# Side-chain swaps in a nanobody against endoribonuclease YbeY

The chosen site on endoribonuclease YbeY from Betaproteobacteria mixes aromatic and small nonpolar side chains with charged ones, mostly acidic. A binder must cover the nonpolar surface without stripping water from charges it cannot pair. Nothing here is assayed: all structures and effects on binding are computed.

Target sequence: MSSTDTLLQPTRPTLALTVQRALRASEREGVPRAPDLRRWARAALRDRSVEAAVRIVGEDEGRVLNRDYRKRDYATNVLTFVYDDAPVPGMPLFGDIVLCAPVVVREAREQGKPLDAHFAHLMVHAMLHLQGFDHETASEAEEMETLETAILATLGYGNPYT

Starting nanobody (VHH): QVKLQESGGGLVQPGGSLRLSCASSVPISSIQVMGWYRQAPGKQRELVAGISLSRYKRYADSVKGRFTISRDDAKNTVFLQMNSLTTEDTAVYYCNAKNYRGGEVFEYWGQGTQVTVSS

Predicted starting complex, target first:
Amino acid sequence: MSSTDTLLQPTRPTLALTVQRALRASEREGVPRAPDLRRWARAALRDRSVEAAVRIVGEDEGRVLNRDYRKRDYATNVLTFVYDDAPVPGMPLFGDIVLCAPVVVREAREQGKPLDAHFAHLMVHAMLHLQGFDHETASEAEEMETLETAILATLGYGNPYT
Amino acid sequence: QVKLQESGGGLVQPGGSLRLSCASSVPISSIQVMGWYRQAPGKQRELVAGISLSRYKRYADSVKGRFTISRDDAKNTVFLQMNSLTTEDTAVYYCNAKNYRGGEVFEYWGQGTQVTVSS
Repeated sequence: MSSTDTLLQPTRPTLALTVQRALRASEREGVPRAPDLRRWARAALRDRSVEAAVRIVGEDEGRVLNRDYRKRDYATNVLTFVYDDAPVPGMPLFGDIVLCAPVVVREAREQGKPLDAHFAHLMVHAMLHLQGFDHETASEAEEMETLETAILATLGYGNPYT
Repeated sequence: QVKLQESGGGLVQPGGSLRLSCASSVPISSIQVMGWYRQAPGKQRELVAGISLSRYKRYADSVKGRFTISRDDAKNTVFLQMNSLTTEDTAVYYCNAKNYRGGEVFEYWGQGTQVTVSS
């Protein structure tokens, strides 16, 4: 089958996700495991295959990463990194997602959200960022938030923006 | 400036093993993608293995199952464990580091270490 014939057939995007739970025992309660993370990430796949790692970290590593890559000396809930040297149609997107578990747990508590729902939202959010969605303008934010809400609904989660 | 220094190369018989090390002048926690490339005489430099900040690992088809890349942030070092070596693995092996900022790629290379597989 030629490469042209392959392009004419429906090709389901694929996800290759490596999960690293780089946490002390005291930090692991309620933190999702790989099957949940893959399920959430797959629901957020659009038209392009993705190869990525999700690394779940504690506050110290989260602080170092945010300082080194965003110049802010505190841990944030999620960081996304896209490693795209020269985009080629059909090539999987390569990136990393870093979730700081203590921050996510604290946010879920403060916002009165179920912990799994908050993790799912952040995972979907990060997947959309990897795929080029943004929220810098009001229009972009509304479009991205609408898409996130729709994806989370397919996963059985409520609207994270209410 | 990121400076990378390879070590661990040398002469080894077919079927043997070597472990390459790449030490970084900066914390590797500040480097998004690190990897190993190799260049045999008369050939183009090719990717051997890569590892991302969150430890997603990529391998050339020719080395899958035989080579393992890893990183140790505490030692500030990336390793390449090379098993079941063949004469086709003979090359200069280069450590590589990449950071992606604002749509730009900042790329750094070590000086290389020779691996020779010969009976």

Numbering is sequential along each chain and follows no antibody scheme. Each step alters the reference, the best design so far, and every swap is in the binder.

## Step 1: Q32N+V33L

In CDR1, Q32 rests on target Y69 and Y83, and V33 on target Y83 and F94. With Q32N+V33L, the binder likely ranks below the starting design, which remains the reference. Both new residues keep these partners, but binder S29, S52 and Y56 lose contacts with target Y69, F94 and A16, respectively. The bulkier leucine may displace its neighbours.

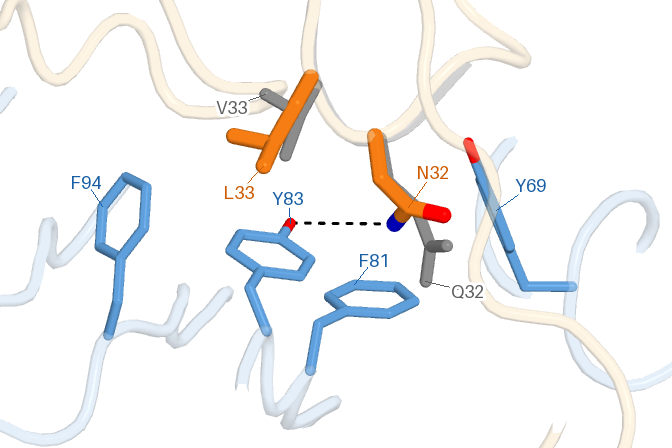
Q32N+V33L near target Y69, Y83 and F94, with old side chains gray, new ones orange and target residues blue. Dashes in these pictures mark polar contacts in a single prediction; some don't hold up in repeat predictions, and the text doesn't count them.

## Step 2: S29Y+L53H

The S29 backbone hydrogen-bonds to target Y69. L53, in CDR2, lies against target L65, Y69 and F81, with a backbone hydrogen bond to target D96. Owing to S29Y+L53H, the modelled complex weakens sharply, and both swaps are dropped. No reliable placement emerges. Polar histidine may suit leucine's nonpolar surroundings poorly, or tyrosine may crowd CDR1.

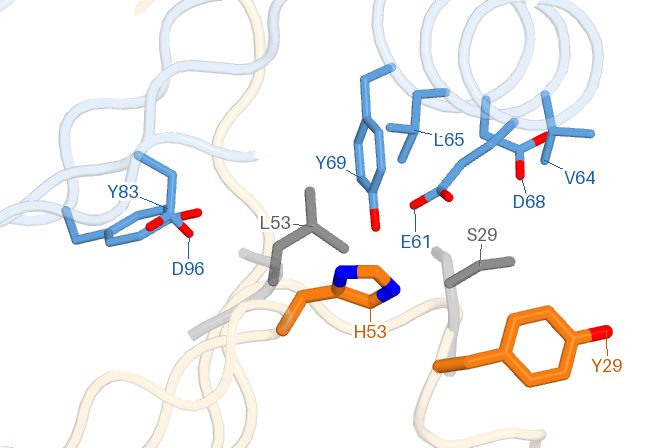
S29Y+L53H with target L65, D68, Y69 and D96.

## Step 3: S30K+S54L

The S30 backbone hydrogen-bonds to target Y69. S54 sits against target A53, R55 and D96, bonding to the last through its backbone. Introducing S30K+S54L is expected to raise binding greatly, and the variant becomes the reference.

K30 only grazes target Y69. L54 keeps serine's contacts, reaches target V98 and adds a backbone hydrogen bond to target Q20. Binder R55 no longer sits close to the like-charged target R55, and binder K98 and V105 settle against target D85. Better filling of the strand surface and less repulsion plausibly contribute, although the swaps are not separated.

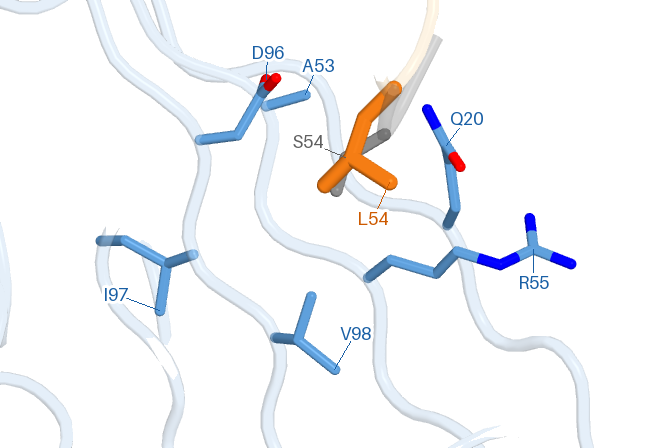
S54L with target Q20, A53, R55, D96 and V98.

## Step 4: Y56K+Y100F

Y56 covers target A16, T18, E51, A52, A53 and F94. Y100, in CDR3, contacts target Y83 and hydrogen-bonds to target D85. Against the reference, Y56K+Y100F is predicted to give a better binder, and both swaps carry forward.

K56 keeps most of tyrosine's footprint and hydrogen-bonds to target T18 and the A16 backbone. F100 retains the ring contacts without the hydrogen bond. Binder K30 gains a salt bridge to target D68 and framework L47 meets target P87 and M91, while binder R58 loses its bridge to target E51. Lysine may fit because it offers both a nonpolar stem and a hydrogen-bonding tip.

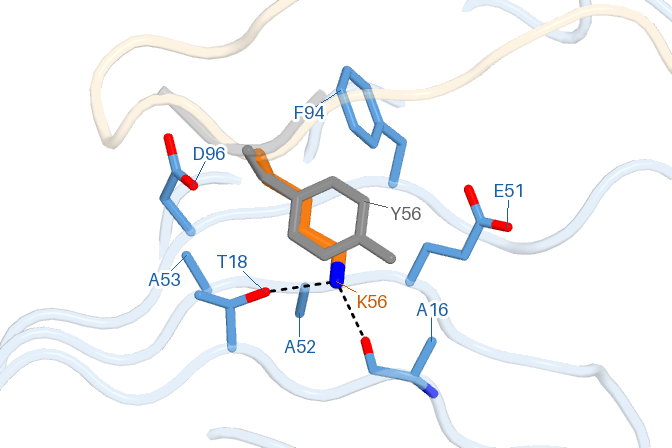
Y56K with target A16, T18, E51 and F94.

## Step 5: K30M+L54E

K30 pairs with target D68, while L54 lies on target A53, R55 and D96. Our model estimates that K30M+L54E greatly diminishes binding, so the reference stands. The complex has no dependable geometry. Methionine cannot form the salt bridge, and glutamate would put negative charge beside target D96; either could be responsible.

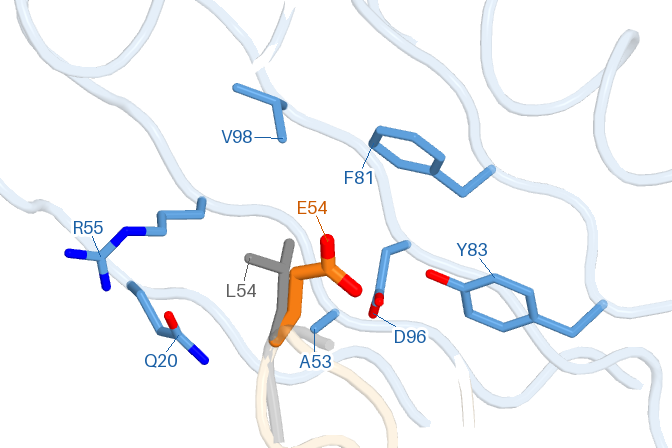
L54E laid onto the reference pose, with target A53, R55 and D96.

## Step 6: I28V+Q32N+F100Y

I28 has no persistent target contact, Q32 touches target Y69 and Y83, and F100 touches target Y83 and D85. With I28V+Q32N+F100Y, the binder likely ranks above the reference, and it takes over that role.

V28 makes no lasting contact either, and N32 keeps glutamine's partners. Y100 restores the hydrogen bond to target D85, and the binder K30 backbone bonds to target Y69, although binder L47 leaves target P87. The recovered hydroxyl is a plausible contributor, but no swap is isolated. Q32N also appears in step 1, which casts suspicion on V33L for that loss.

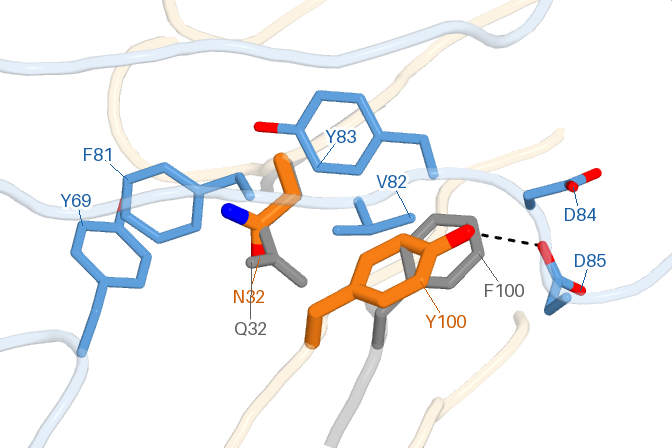
Q32N+F100Y with target Y69, Y83 and D85.

## Step 7: S52P+L54I

S52 nestles against target Y83 and F94 and hydrogen-bonds to target D96. The L54 backbone bonds to target Q20 and D96. Owing to S52P+L54I, the predicted complex weakens severely, and neither swap is kept. Its arrangement is too uncertain to read. Proline lacks serine's hydroxyl and restricts the backbone, which may disrupt the CDR2 bonds around target D96.

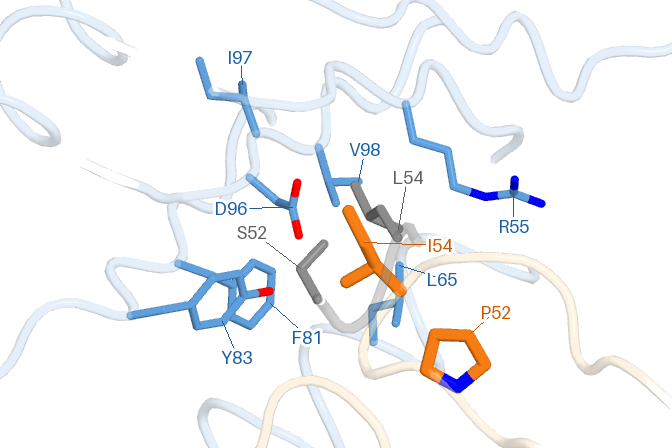
S52P+L54I with target R55, Y83 and D96.

## Step 8: L53R+R101E

L53 and R101 both lean on target Y69, and the L53 backbone bonds to target D96. Introducing L53R+R101E is expected to lower binding substantially, leaving the reference unchanged. R53 gains a salt bridge to target D68 and a hydrogen bond to target Y69, but loses the D96 bond. E101 merely brushes target K71. The new polar contacts apparently cannot repay what is lost, and added negative charge may suit this acidic site poorly.

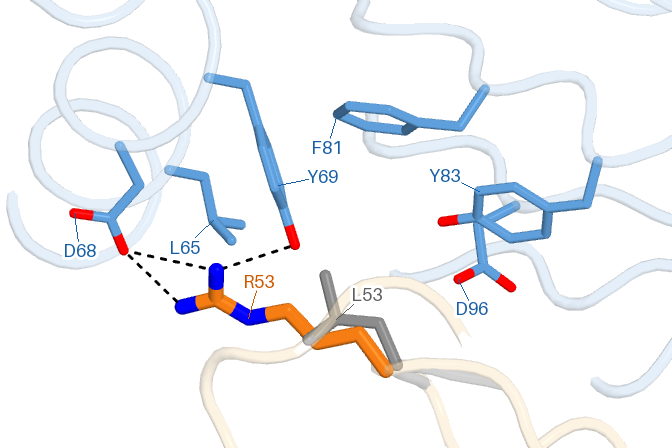
L53R with target D68, Y69 and D96.

## Step 9: N32I+Y100V

N32 touches target Y69 and Y83, while Y100 spans target Y83 and D85. Against the reference, N32I+Y100V is predicted to give a poorer binder, and it is set aside. I32 keeps the same partners, but V100 contacts only target Y69. Binder K98 fits less closely against target D85, and binder R58 gains a salt bridge to target D84. Valine probably cannot replace the ring's reach along this loop.

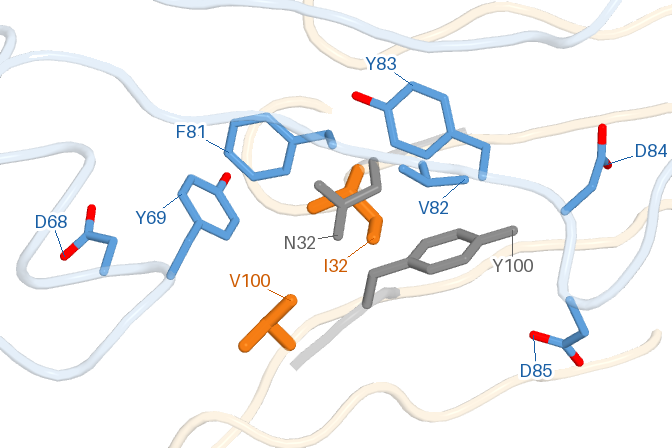
N32I+Y100V with target Y69, Y83, D84 and D85.

## Step 10: L54H+R101I

L54 covers target A53, R55 and D96, and R101 rests on target Y69. Our model estimates that L54H+R101I strongly diminishes binding, so the reference is retained. No trustworthy binding mode is found. A rigid, polar ring may fit leucine's space badly, although the loss of arginine could also matter.

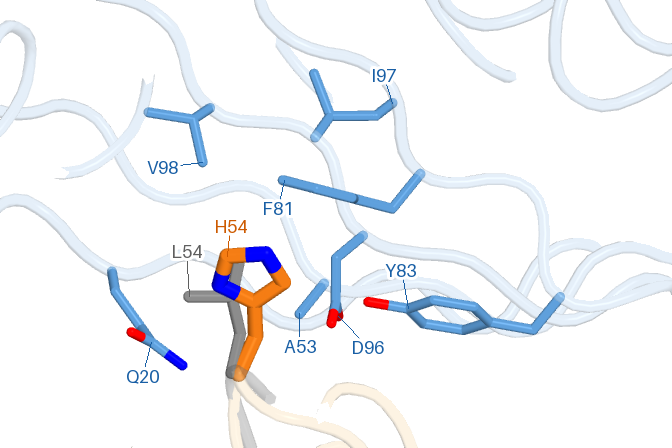
L54H laid onto the reference pose, with target Q20, A53 and D96.

## Step 11: L54I+G102P

L54 holds target Q20 and D96 through its backbone, while G102 skims target Y69. With L54I+G102P, the binder likely ranks below the reference and is not adopted. I54 reproduces leucine's contacts and P102 lightly touches target Y69 and R70, so the contacts do not explain the decline. Because L54I gives a readable complex here, S52P probably accounts for much of the larger loss in step 7.

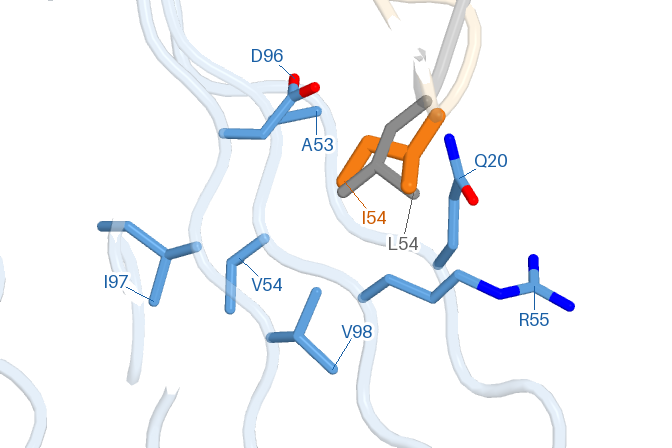
L54I with target Q20, A53, R55 and D96.

## Step 12: I31S+K98N+V105Y

I31 has marginal contact with target Y69. K98 and V105 both adjoin target D85, with K98 forming a salt bridge. Owing to I31S+K98N+V105Y, the computed complex weakens markedly, and all three swaps are discarded. None of the new residues holds a target contact, and binder Y100 slips off target Y83. Losing the charge pair may loosen CDR3, though the other swaps could share the blame.

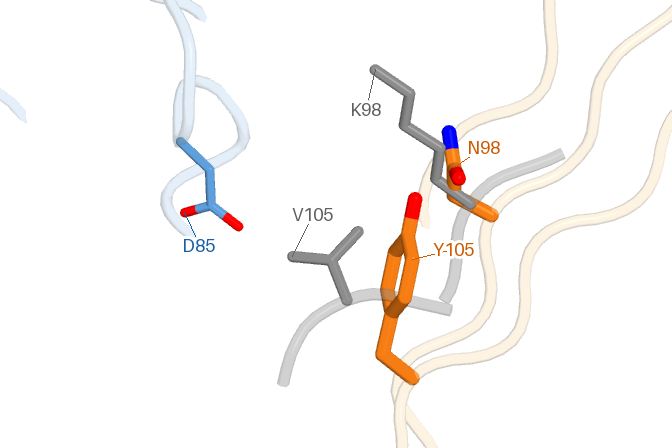
K98N+V105Y with target D85.

## Step 13: L53P+G102E

L53 contacts target Y69 and bonds through its backbone to target D96, while G102 lies at the edge of Y69. Introducing L53P+G102E is expected to lower binding steeply, and the reference stays. P53 touches target Y83 instead, while E102 and binder N32 both lose target Y69. Proline has no backbone NH to donate, and the missing D96 bond, as in step 8, is a plausible cause.

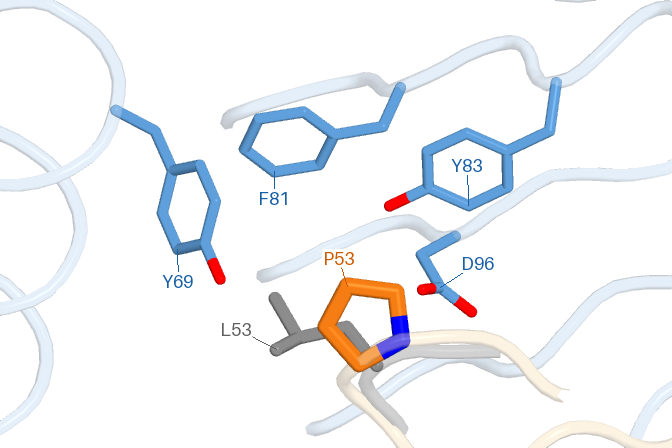
L53P with target Y69, F81, Y83 and D96.

## Step 14: S52G+Y100H

S52 and Y100 both touch target Y83 and hydrogen-bond to target D96 and D85, respectively. Against the reference, S52G+Y100H is predicted to give a weaker binder, and it is not carried forward. Both hydrogen bonds disappear, and the smaller residues make only faint contact. New bonds from binder N32, R58 and G102 to target Y83, D84 and Y69, respectively, seem insufficient to offset the looser fit.

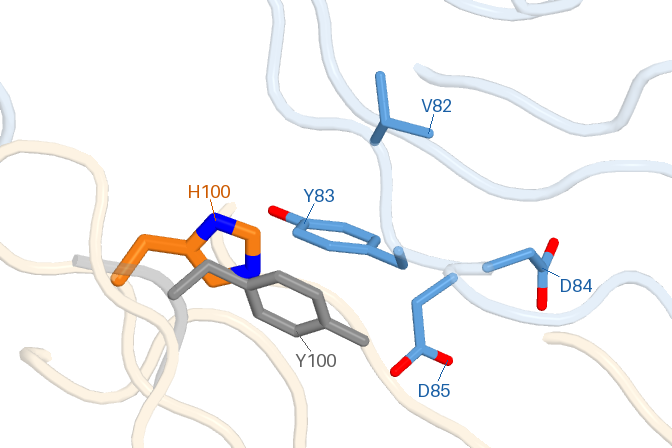
Y100H with target V82, Y83, D84 and D85.

## Step 15: I51T+Y100K

I51 grazes target F94, and Y100 lies across target Y83 and D85. Our model estimates that I51T+Y100K diminishes binding, so the reference holds. T51 remains peripheral. K100 bonds to the target V82 backbone and forms a salt bridge with target D85, but binder K98 loses its own bridge there. The swap seems to trade one charge pair for another while giving up the ring contact with target Y83.

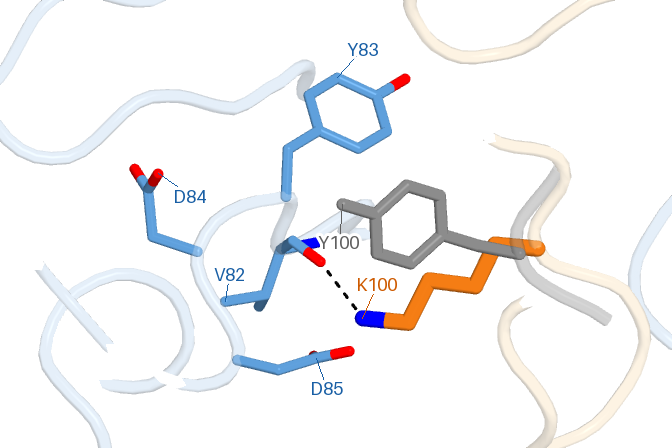
Y100K with target V82, Y83, D84 and D85.

## Final design and site preferences

The best design comes from step 6 and differs from the start by I28V+S30K+Q32N+S54L+Y56K. It is predicted to bind far better than the start, with a confidently modelled interface.

Final sequence: QVKLQESGGGLVQPGGSLRLSCASSVPVSKINVMGWYRQAPGKQRELVAGISLLRKKRYADSVKGRFTISRDDAKNTVFLQMNSLTTEDTAVYYCNAKNYRGGEVFEYWGQGTQVTVSS

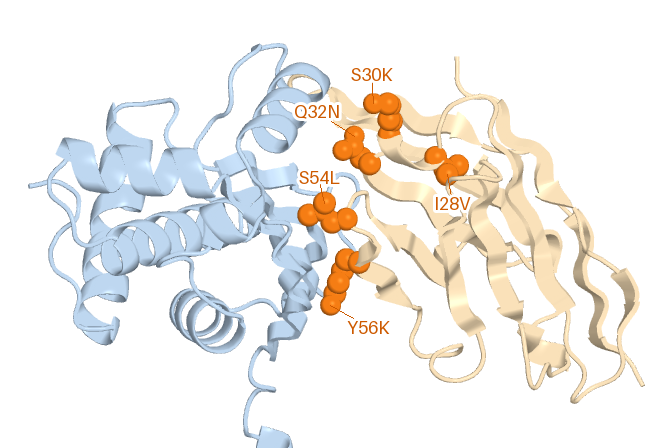
The final complex, with the target pale blue, the binder pale orange and side chains that differ from the start as orange spheres.

The predictions favor a CDR2 anchored on target D96 by binder S52 and the backbones of L53 and L54. They favor a small hydroxyl side chain at binder position 52, leucine at 53 and 54, and lysine at 56 to reach target A16 and T18. In CDR1, compact N32 and V33 cover target Y69, Y83 and F94. In CDR3, the preference is for K98 paired with target D85, supported by V105, and a six-membered aromatic ring at 100, with tyrosine adding a hydrogen bond.

Since swaps are always combined, individual preferences remain inferences. The predictions disfavor proline at binder positions 52 and 53, charged residues or histidine at 53 and 54, added acidic side chains, and new salt bridges gained at the expense of the D96 anchor or the ring contact with target Y83.